User: The target is a bacterial Ig-like domain-containing protein, possibly one domain of it: LDKDAHKPTVNKPGSGETNVTGKGTPGDEIIITDGKGKEIGKGTVDSEGNFDVKTDRPLEPNEVITITPQTDGKA

The starting binder is an antibody Fv: VH: EVQLVQSGAEVKKPGASVKVSCKASGYNFTDLAMHWVRQAPGQGLEWIGGIFFEINIIIYRRKFQGRVTMTADTSTSTVYMELSSLRSEDTAVYYCAREVHHGLLYWGQGTLVTVSS VL: DVQVTQSPSSLSASVGDRVTITCRSSQSLLDSDGINFLSWYLHKPGKAPQLLIYEASNRASGVPDRFSGSGSGTDFTLTISSLQPEDFATYYCMQHYYAPFTFGQGTKVEIK

Computed backbone of the complex, before any changes:
């Protein structure tokens, strides 16, 4: 099987880093949750469609995270 | 030969949950992203979310937040999508699809989920 | 959500006609490497969707030469150079750049 050479437009930070970056809908809130459903980061997509959300802690190796774009609240 | 085989049709009542399976064969299961897409009667295609195995990320579309869970069992090469708190508007054909080159190249046969009282 | 809007919503055409369908994105789908994150699909009732075009202009394996894609950034076109009876279907574009990913509303092509 051919492995897809193109990466998604969302990037998980390397081990020890706290930034989840990617492309989203301008103005959306990006919610990052861990494998237990705990929110570990929140940020807003800028006018160019970029987000850079800092997590509350460094991610563990191979940790699965969930990204949920939302339109509620801009604080 | 790449194949995605989905579980059979389901009839559910409002408020219940459904879990649709998608068994993959013919490729290395963990090397590829898997997406879920649905089509309600008379409507277009709607992306629900996806599992991006190479980077260990799951993305859900906002309208399904809190009601959808996508999981995988690598020992059986199967992905699952569970949708809870079903409503009549969740009646649709649900597809799993494998991404290749930023396109959804391989598709399961679809699973009809009917939500009726 | 980043919107992708198709035109027309439906059309009728004869076998042999040239058909064009457009897809416009509310945000540019072109990345810094020159890749357009736009794909085209054919969908018939009772069948799974079929990928026709990926990355705006690349024909998927096994797709007939009469299908072509063009455009960049925000404006994209699917062209069927000579419509065949089996091309009766609904066609969708999809953007795969901005989460959440979105499909156009579809274009129904009817053969007369």
């Amino acid at each position: 099987l051919d492995k897809d050479a193109h990466k998604p437009t969302v990037n998980k930070p390397g081990s020890g880093e706290t930034n989840v970056t990617g492309k989203g809908t301008p103005g959306d809130e990006i919610i990052i949750t861990d494998g237990k459903g705990k929110e570990i980061g929140k940020g807003t997509v800028d006018s160019e469609g970029n987000f850079d959300v800092k997590t509350d802690r460094p991610l563990e190796p191979n940790e699965v995270i969930t990204i949920t774009p939302q339109t509620d609240g801009k604080a | 030969e790449v194949q995605l085989v989905q579980s059979g049709a389901e009839v559910k009542k409002p408020g219940a949950s459904v879990k649709v399976s998608c068994k993959a064969s013919g490729y290395n299961f963990t090397d590829l992203a898997m997406h879920w897409v649905r089509q309600a009667p008379g409507q277009g295609l709607e992306w629900i979310g996806g599992i991006f195995f190479e980077i260990n990320i799951i993305i859900y579309r906002r309208k399904f937040q809190g009601r959808v869970t996508m999981t995988a069992d690598t020992s059986t090469s199967t992905v699952y999508m569970e949708l809870s708190s079903l409503r009549s508007e969740d009646t649709a054909v649900y597809y799993c699809a494998r991404e290749v080159h930023h396109g959804l190249l391989y598709w399961g046969q679809g699973t009809l989920v009917t939500v009726s009282s | 959500d980043v919107q992708v809007t198709q035109s027309p919503s439906s059309l009728s055409a004869s076998v042999g006609d040239r058909v064009t369908i457009t897809c416009r994105s509310s945000q540019s789908l072109l990345d810094s490497d020159g890749i357009n994150f736009l794909s085209w699909y054919l969908h018939k009732p009772g069948k799974a969707p079929q990928l026709l075009i990926y990355e705006a202009s690349n024909r998927a394996s096994g797709v007939p030469d009469r299908f072509s894609g063009s455009g960049s950034g925000t404006d994209f076109t699917l062209t069927i150079s000579s419509l065949q009876p089996e091309d009766f279907a609904t066609y969708y574009c999809m953007q795969h750049y901005y989460a959440p990913f979105t499909f156009g509303q579809g274009t129904k092509v009817e053969i007369k």

Where do they meet?

Reply: Every structure and binding outcome here comes from computation, not experiment. Numbering is sequential along each chain, and binder residues are marked heavy or light.

Heavy Asn56, Ile58 and Tyr60, in and just after CDR-H2, form backbone hydrogen bonds with the target strand carrying Ile65 and Ile67. In CDR-L3, light Ala99 pairs its backbone with target Lys23 and Thr25. Several binder loops also meet the target loop spanning His6 to Lys12. This design is the first template, meaning the best design so far, on which each variant is built.

User: Heavy Ile59, in CDR-H2, rests against target Val10. True or false: heavy p.Ile59Pro is predicted to bind less tightly than the template.

Reply: True, predicted binding is weaker, and the template stays. No reliable binding arrangement emerges. Proline restricts the backbone and offers less side-chain reach, so it may disturb both the neighbouring strand pairing and the packing.

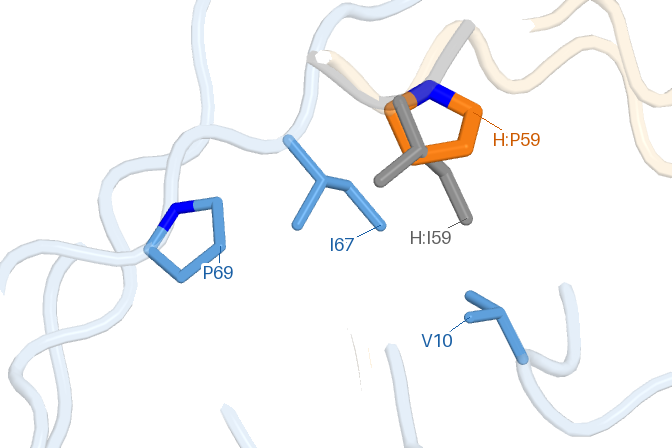
Heavy p.Ile59Pro with target Val10, Ile67 and Pro69, showing the old side chain in gray, the new in orange and target residues in blue. Here and below, any dashes link polar atoms that lie close in one sampled model; the text follows the consensus of the predictions, so the two can differ.

User: Light Gln27, in CDR-L1, grazes target Pro26. Would light p.Gln27Lys lose grip?

Reply: No, the modelled grip is about the same, so the template stands. Lysine lies against target Pro26, while heavy-chain contacts with target Leu1, Asp2 and Asn62 disappear. The gain and losses may offset each other.

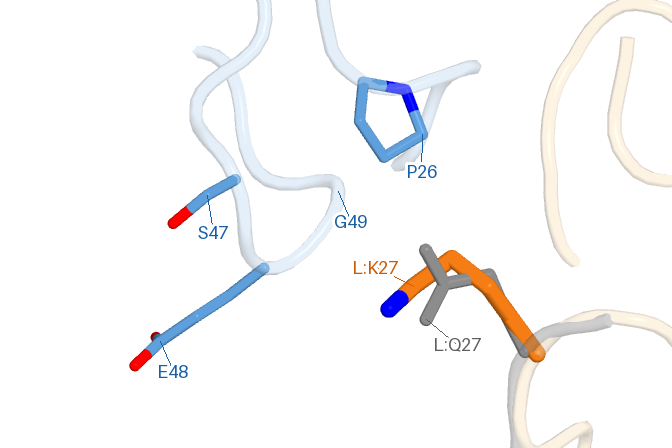
Light p.Gln27Lys with target Pro26, Ser47, Glu48 and Gly49.

User: Heavy Val100, in CDR-H3, has no lasting target contact. How does heavy p.Val100Ile affect recognition?

Reply: Predicted recognition is essentially unchanged, and valine stays. Isoleucine just reaches target Asp4, and heavy His101 loses its hydrogen bond to target Asp2. One extra carbon probably buries too little surface to matter here.

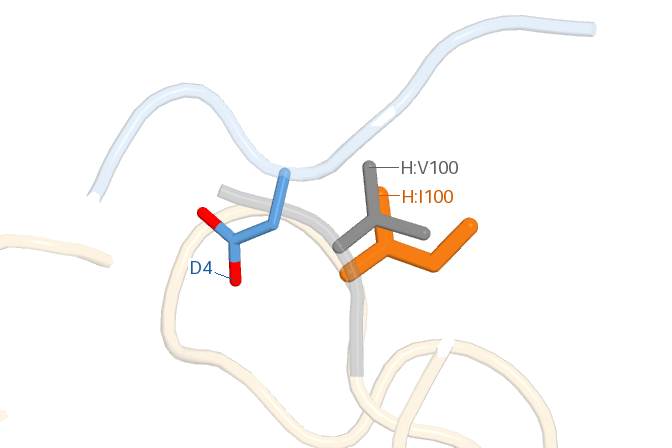
Heavy p.Val100Ile with target Asp4.

User: Heavy Glu54, in CDR-H2, also lacks a stable contact. Does heavy p.Glu54Asp undermine what the template does well?

Reply: No, it keeps pace in the predictions, without replacing the template. Aspartate keeps the charge on a shorter side chain and finds no partner either, which likely explains the tie.

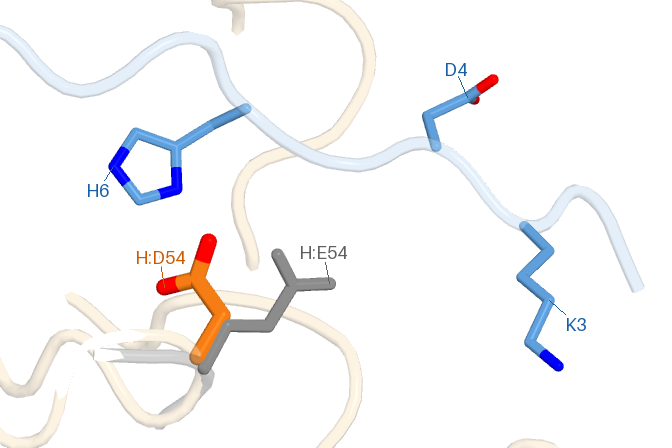
Heavy p.Glu54Asp with target Lys3, Asp4 and His6.

User: Light Phe101, in CDR-L3, brushes target Thr9. True or false: light p.Phe101Leu is expected to bind less tightly.

Reply: False; predicted binding is roughly equal, and phenylalanine stays. Leucine has no consistent contact, and light Tyr97 loses its hold on target Thr9. New contacts from light Asp1 to target Thr71 and light Val2 to target Thr25 may compensate.

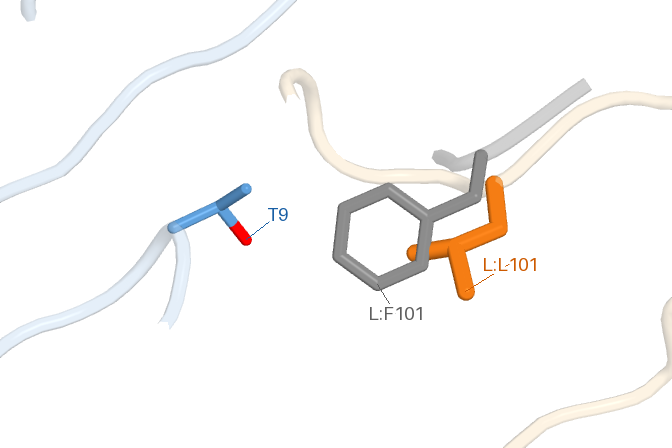
Light p.Phe101Leu with target Thr9.

User: Light His96, in the same loop, also skims target Thr9. Would light p.His96Leu loosen the grip?

Reply: No, the computed grip tightens, and this variant becomes the template. Leucine still only skims Thr9. Heavy Ile59 gains packing on target Pro69, as does light Val2 on target Thr25, while contacts with target Asp2 and Asn62 lapse. Leucine's own contacts do not explain the gain; it may help the loop settle.

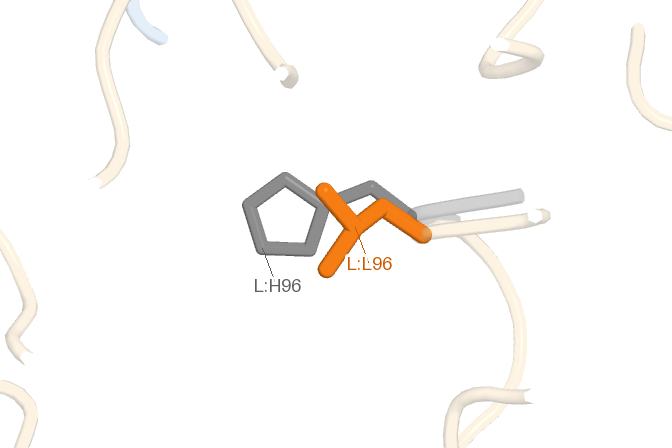
Light p.His96Leu, with no target residue near enough to draw.

User: Light Glu55, in CDR-L2, has no regular target partner. What does light p.Glu55Trp do to recognition?

Reply: Modelled recognition looks much the same, so the template holds. Even the large indole ring makes no lasting contact, suggesting that this position lies outside the working interface.

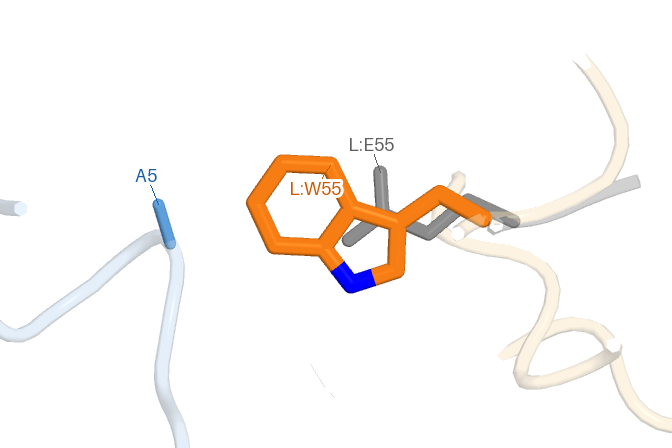
Light p.Glu55Trp with target Ala5.

User: Heavy Ile59 now sits against target Val10, Ile67 and Pro69. Does heavy p.Ile59Tyr undermine the template?

Reply: Yes, predicted binding is far weaker, and isoleucine stays. The variant cannot be placed on the target with confidence. Tyrosine may be too bulky for this nonpolar patch; together with the proline result, that suggests a need for isoleucine's shape.

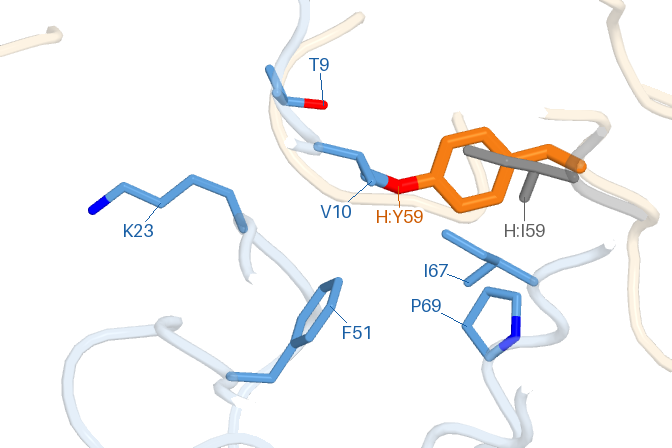
Heavy p.Ile59Tyr with target Thr9, Val10, Lys23, Phe51, Ile67 and Pro69.

User: Light Tyr98, in CDR-L3, covers target Lys23, Gly24 and Gly49. True or false: light p.Tyr98Phe weakens predicted binding.

Reply: False; it is computed to bind about equally, and tyrosine stays. Phenylalanine covers the same residues, so the ring probably does the work, with little help from the hydroxyl.

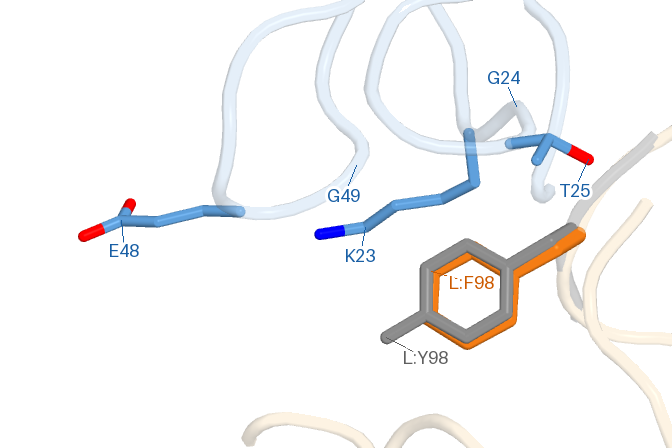
Light p.Tyr98Phe with target Lys23, Gly24, Thr25, Glu48 and Gly49.

User: Heavy Phe52, in CDR-H2, meets target Pro8 in the starting design but has no firm contact in the current template. Would heavy p.Phe52Asp lose grip?

Reply: No, the predicted grip tightens, and the substitution joins light p.His96Leu in the template. Aspartate hydrogen-bonds to target His6, against which heavy Glu54 now packs in place of heavy His102. Heavy Ile57 also reaches target Asn11. A small hydrogen-bond acceptor plausibly suits the histidine better than an unengaged ring.

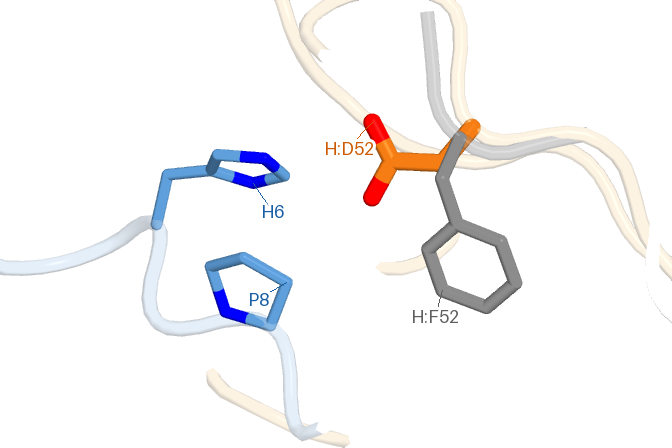
Heavy p.Phe52Asp with target His6 and Pro8.

User: Nearby, heavy Ile55 leans on target Pro8. How does recognition respond to heavy p.Ile55Asp?

Reply: Predicted recognition suffers, so isoleucine remains. A backbone hydrogen bond with target Lys12 replaces the Pro8 packing, and heavy Glu54 leaves target His6. The bond probably cannot repay the loss of nonpolar contact with the proline ring.

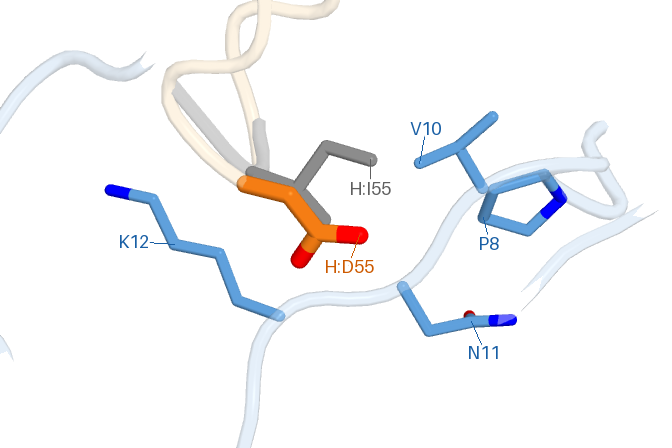
Heavy p.Ile55Asp with target Pro8, Val10, Asn11 and Lys12.

User: Light Ala99 holds target Lys23 and Thr25 backbone to backbone. Does light p.Ala99Asp undermine the template?

Reply: Yes, modelled binding is much weaker, and the variant is dropped. Aspartate keeps the pairing, adds a hydrogen bond to target Thr25 and presses on target Pro69. The heavy chain gains contacts with target Leu1, but heavy Ile57 loses target Asn11 and heavy Ile59 loses target Val10. Burying a charge in nonpolar surroundings likely outweighs the added bond.

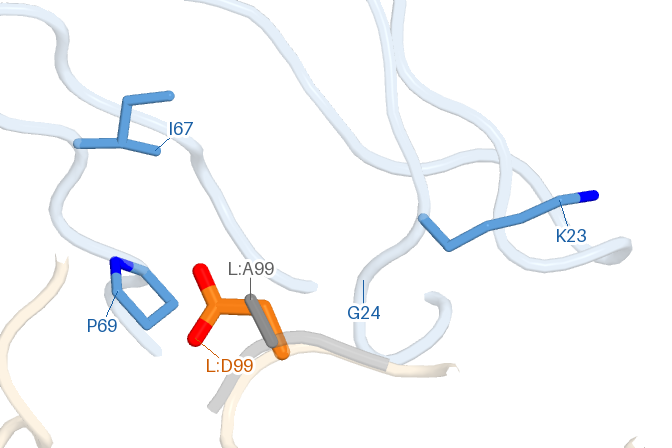
Light p.Ala99Asp with target Lys23, Gly24, Ile67 and Pro69.

User: Light Asp31, in CDR-L1, forms a salt bridge with target Lys7. True or false: light p.Asp31Met is predicted to bind less tightly.

Reply: True, computed binding weakens, so aspartate stays. Methionine hardly reaches Lys7. Heavy Arg62 gains contact with target Thr71 and heavy Gln65 with target Gln70, but these apparently cannot replace the charge pair.

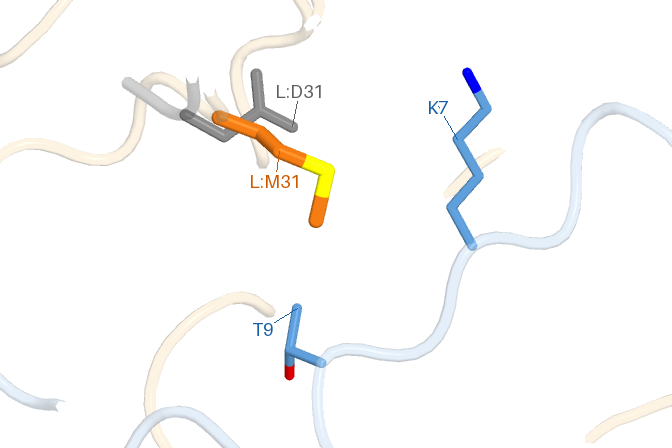
Light p.Asp31Met with target Lys7 and Thr9.

User: Back at light Ala99, with its backbone bonds to target Lys23 and Thr25, would light p.Ala99Ile lose grip?

Reply: No, the expected grip tightens, and the template takes this substitution too. Isoleucine preserves those bonds and nestles against target Val10, Phe51 and Pro69, although heavy Ile57 loses target Asn11. It seems to fill a hydrophobic pocket that alanine leaves open and aspartate suits poorly.

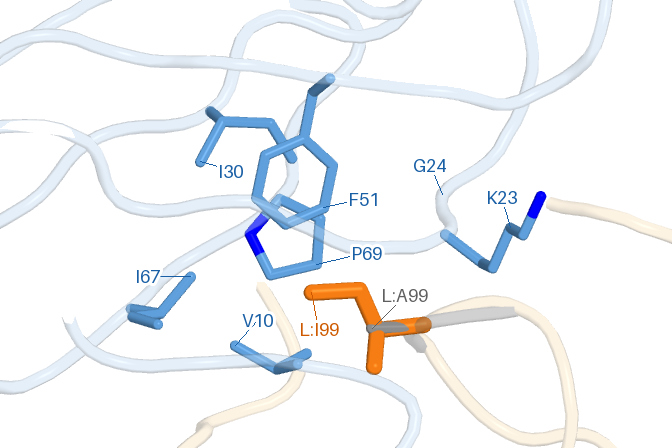
Light p.Ala99Ile with target Val10, Lys23, Gly24, Ile30, Phe51, Ile67 and Pro69.

User: Heavy Leu32, in CDR-H1, makes no sustained target contact. What is the effect of heavy p.Leu32Ile on recognition?

Reply: Predicted recognition is essentially the same, and leucine stays. Isoleucine does not engage the target either, so moving the branch point probably changes little.

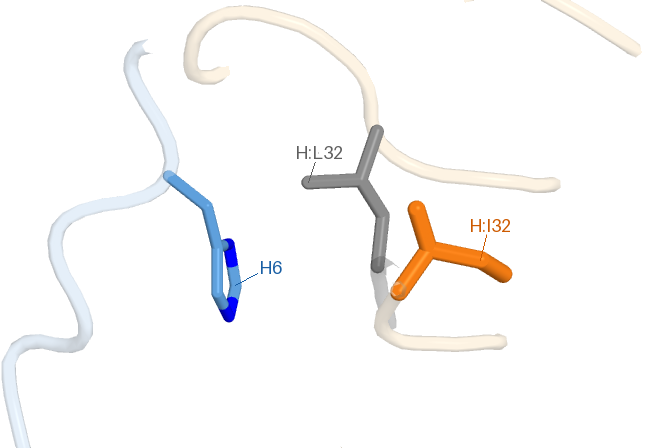
Heavy p.Leu32Ile with target His6.

User: Heavy His101, in CDR-H3, lightly touches target Asp4. Does heavy p.His101Phe undermine the template?

Reply: No, modelled binding keeps pace, and the template is unchanged. Phenylalanine touches Asp4 just as faintly, suggesting that neither ring contributes much.

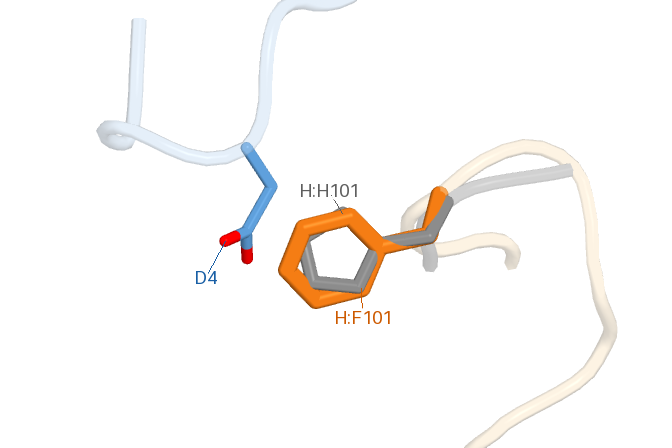
Heavy p.His101Phe with target Asp4.

User: Which design ranks best overall?

Reply: The one combining heavy p.Phe52Asp with light p.His96Leu/p.Ala99Ile. It is predicted to bind far better than the start, with moderate confidence in the modelled interface.

Its sequence is: VH: EVQLVQSGAEVKKPGASVKVSCKASGYNFTDLAMHWVRQAPGQGLEWIGGIDFEINIIIYRRKFQGRVTMTADTSTSTVYMELSSLRSEDTAVYYCAREVHHGLLYWGQGTLVTVSS VL: DVQVTQSPSSLSASVGDRVTITCRSSQSLLDSDGINFLSWYLHKPGKAPQLLIYEASNRASGVPDRFSGSGSGTDFTLTISSLQPEDFATYYCMQLYYIPFTFGQGTKVEIK

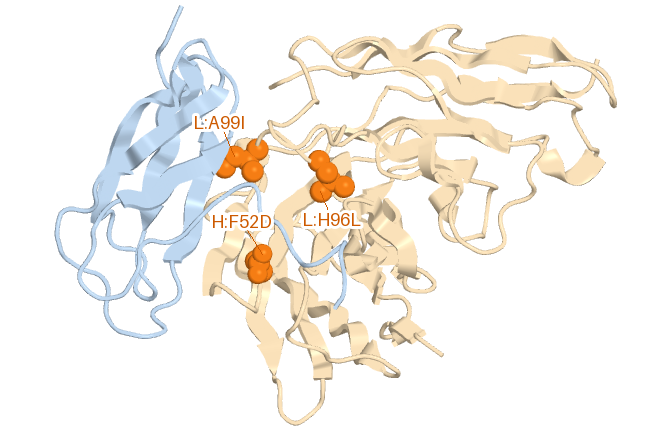
The whole final complex, with the target pale blue, the binder pale orange and side chains that differ from the start as orange spheres.

User: What does this target want from a binder?

Reply: The predictions favor backbone pairing, from heavy Asn56, Ile58 and Tyr60 to target Ile65 and Ile67, and from light position 99 to target Lys23 and Thr25. Around it they favor branched nonpolar side chains: light Ile99 against target Val10, Phe51 and Pro69, heavy Ile55 on target Pro8, and light Leu96, probably acting indirectly. Isoleucine is also preferred at heavy 59, although it is not among the final model's steady contacts. Either tyrosine or phenylalanine serves at light 98.

Acidic side chains are favored where they have a partner, as heavy Asp52 does in target His6 and light Asp31 in target Lys7. The predictions argue against removing that salt bridge, placing aspartate at heavy 55 or light 99, and placing proline or tyrosine at heavy 59.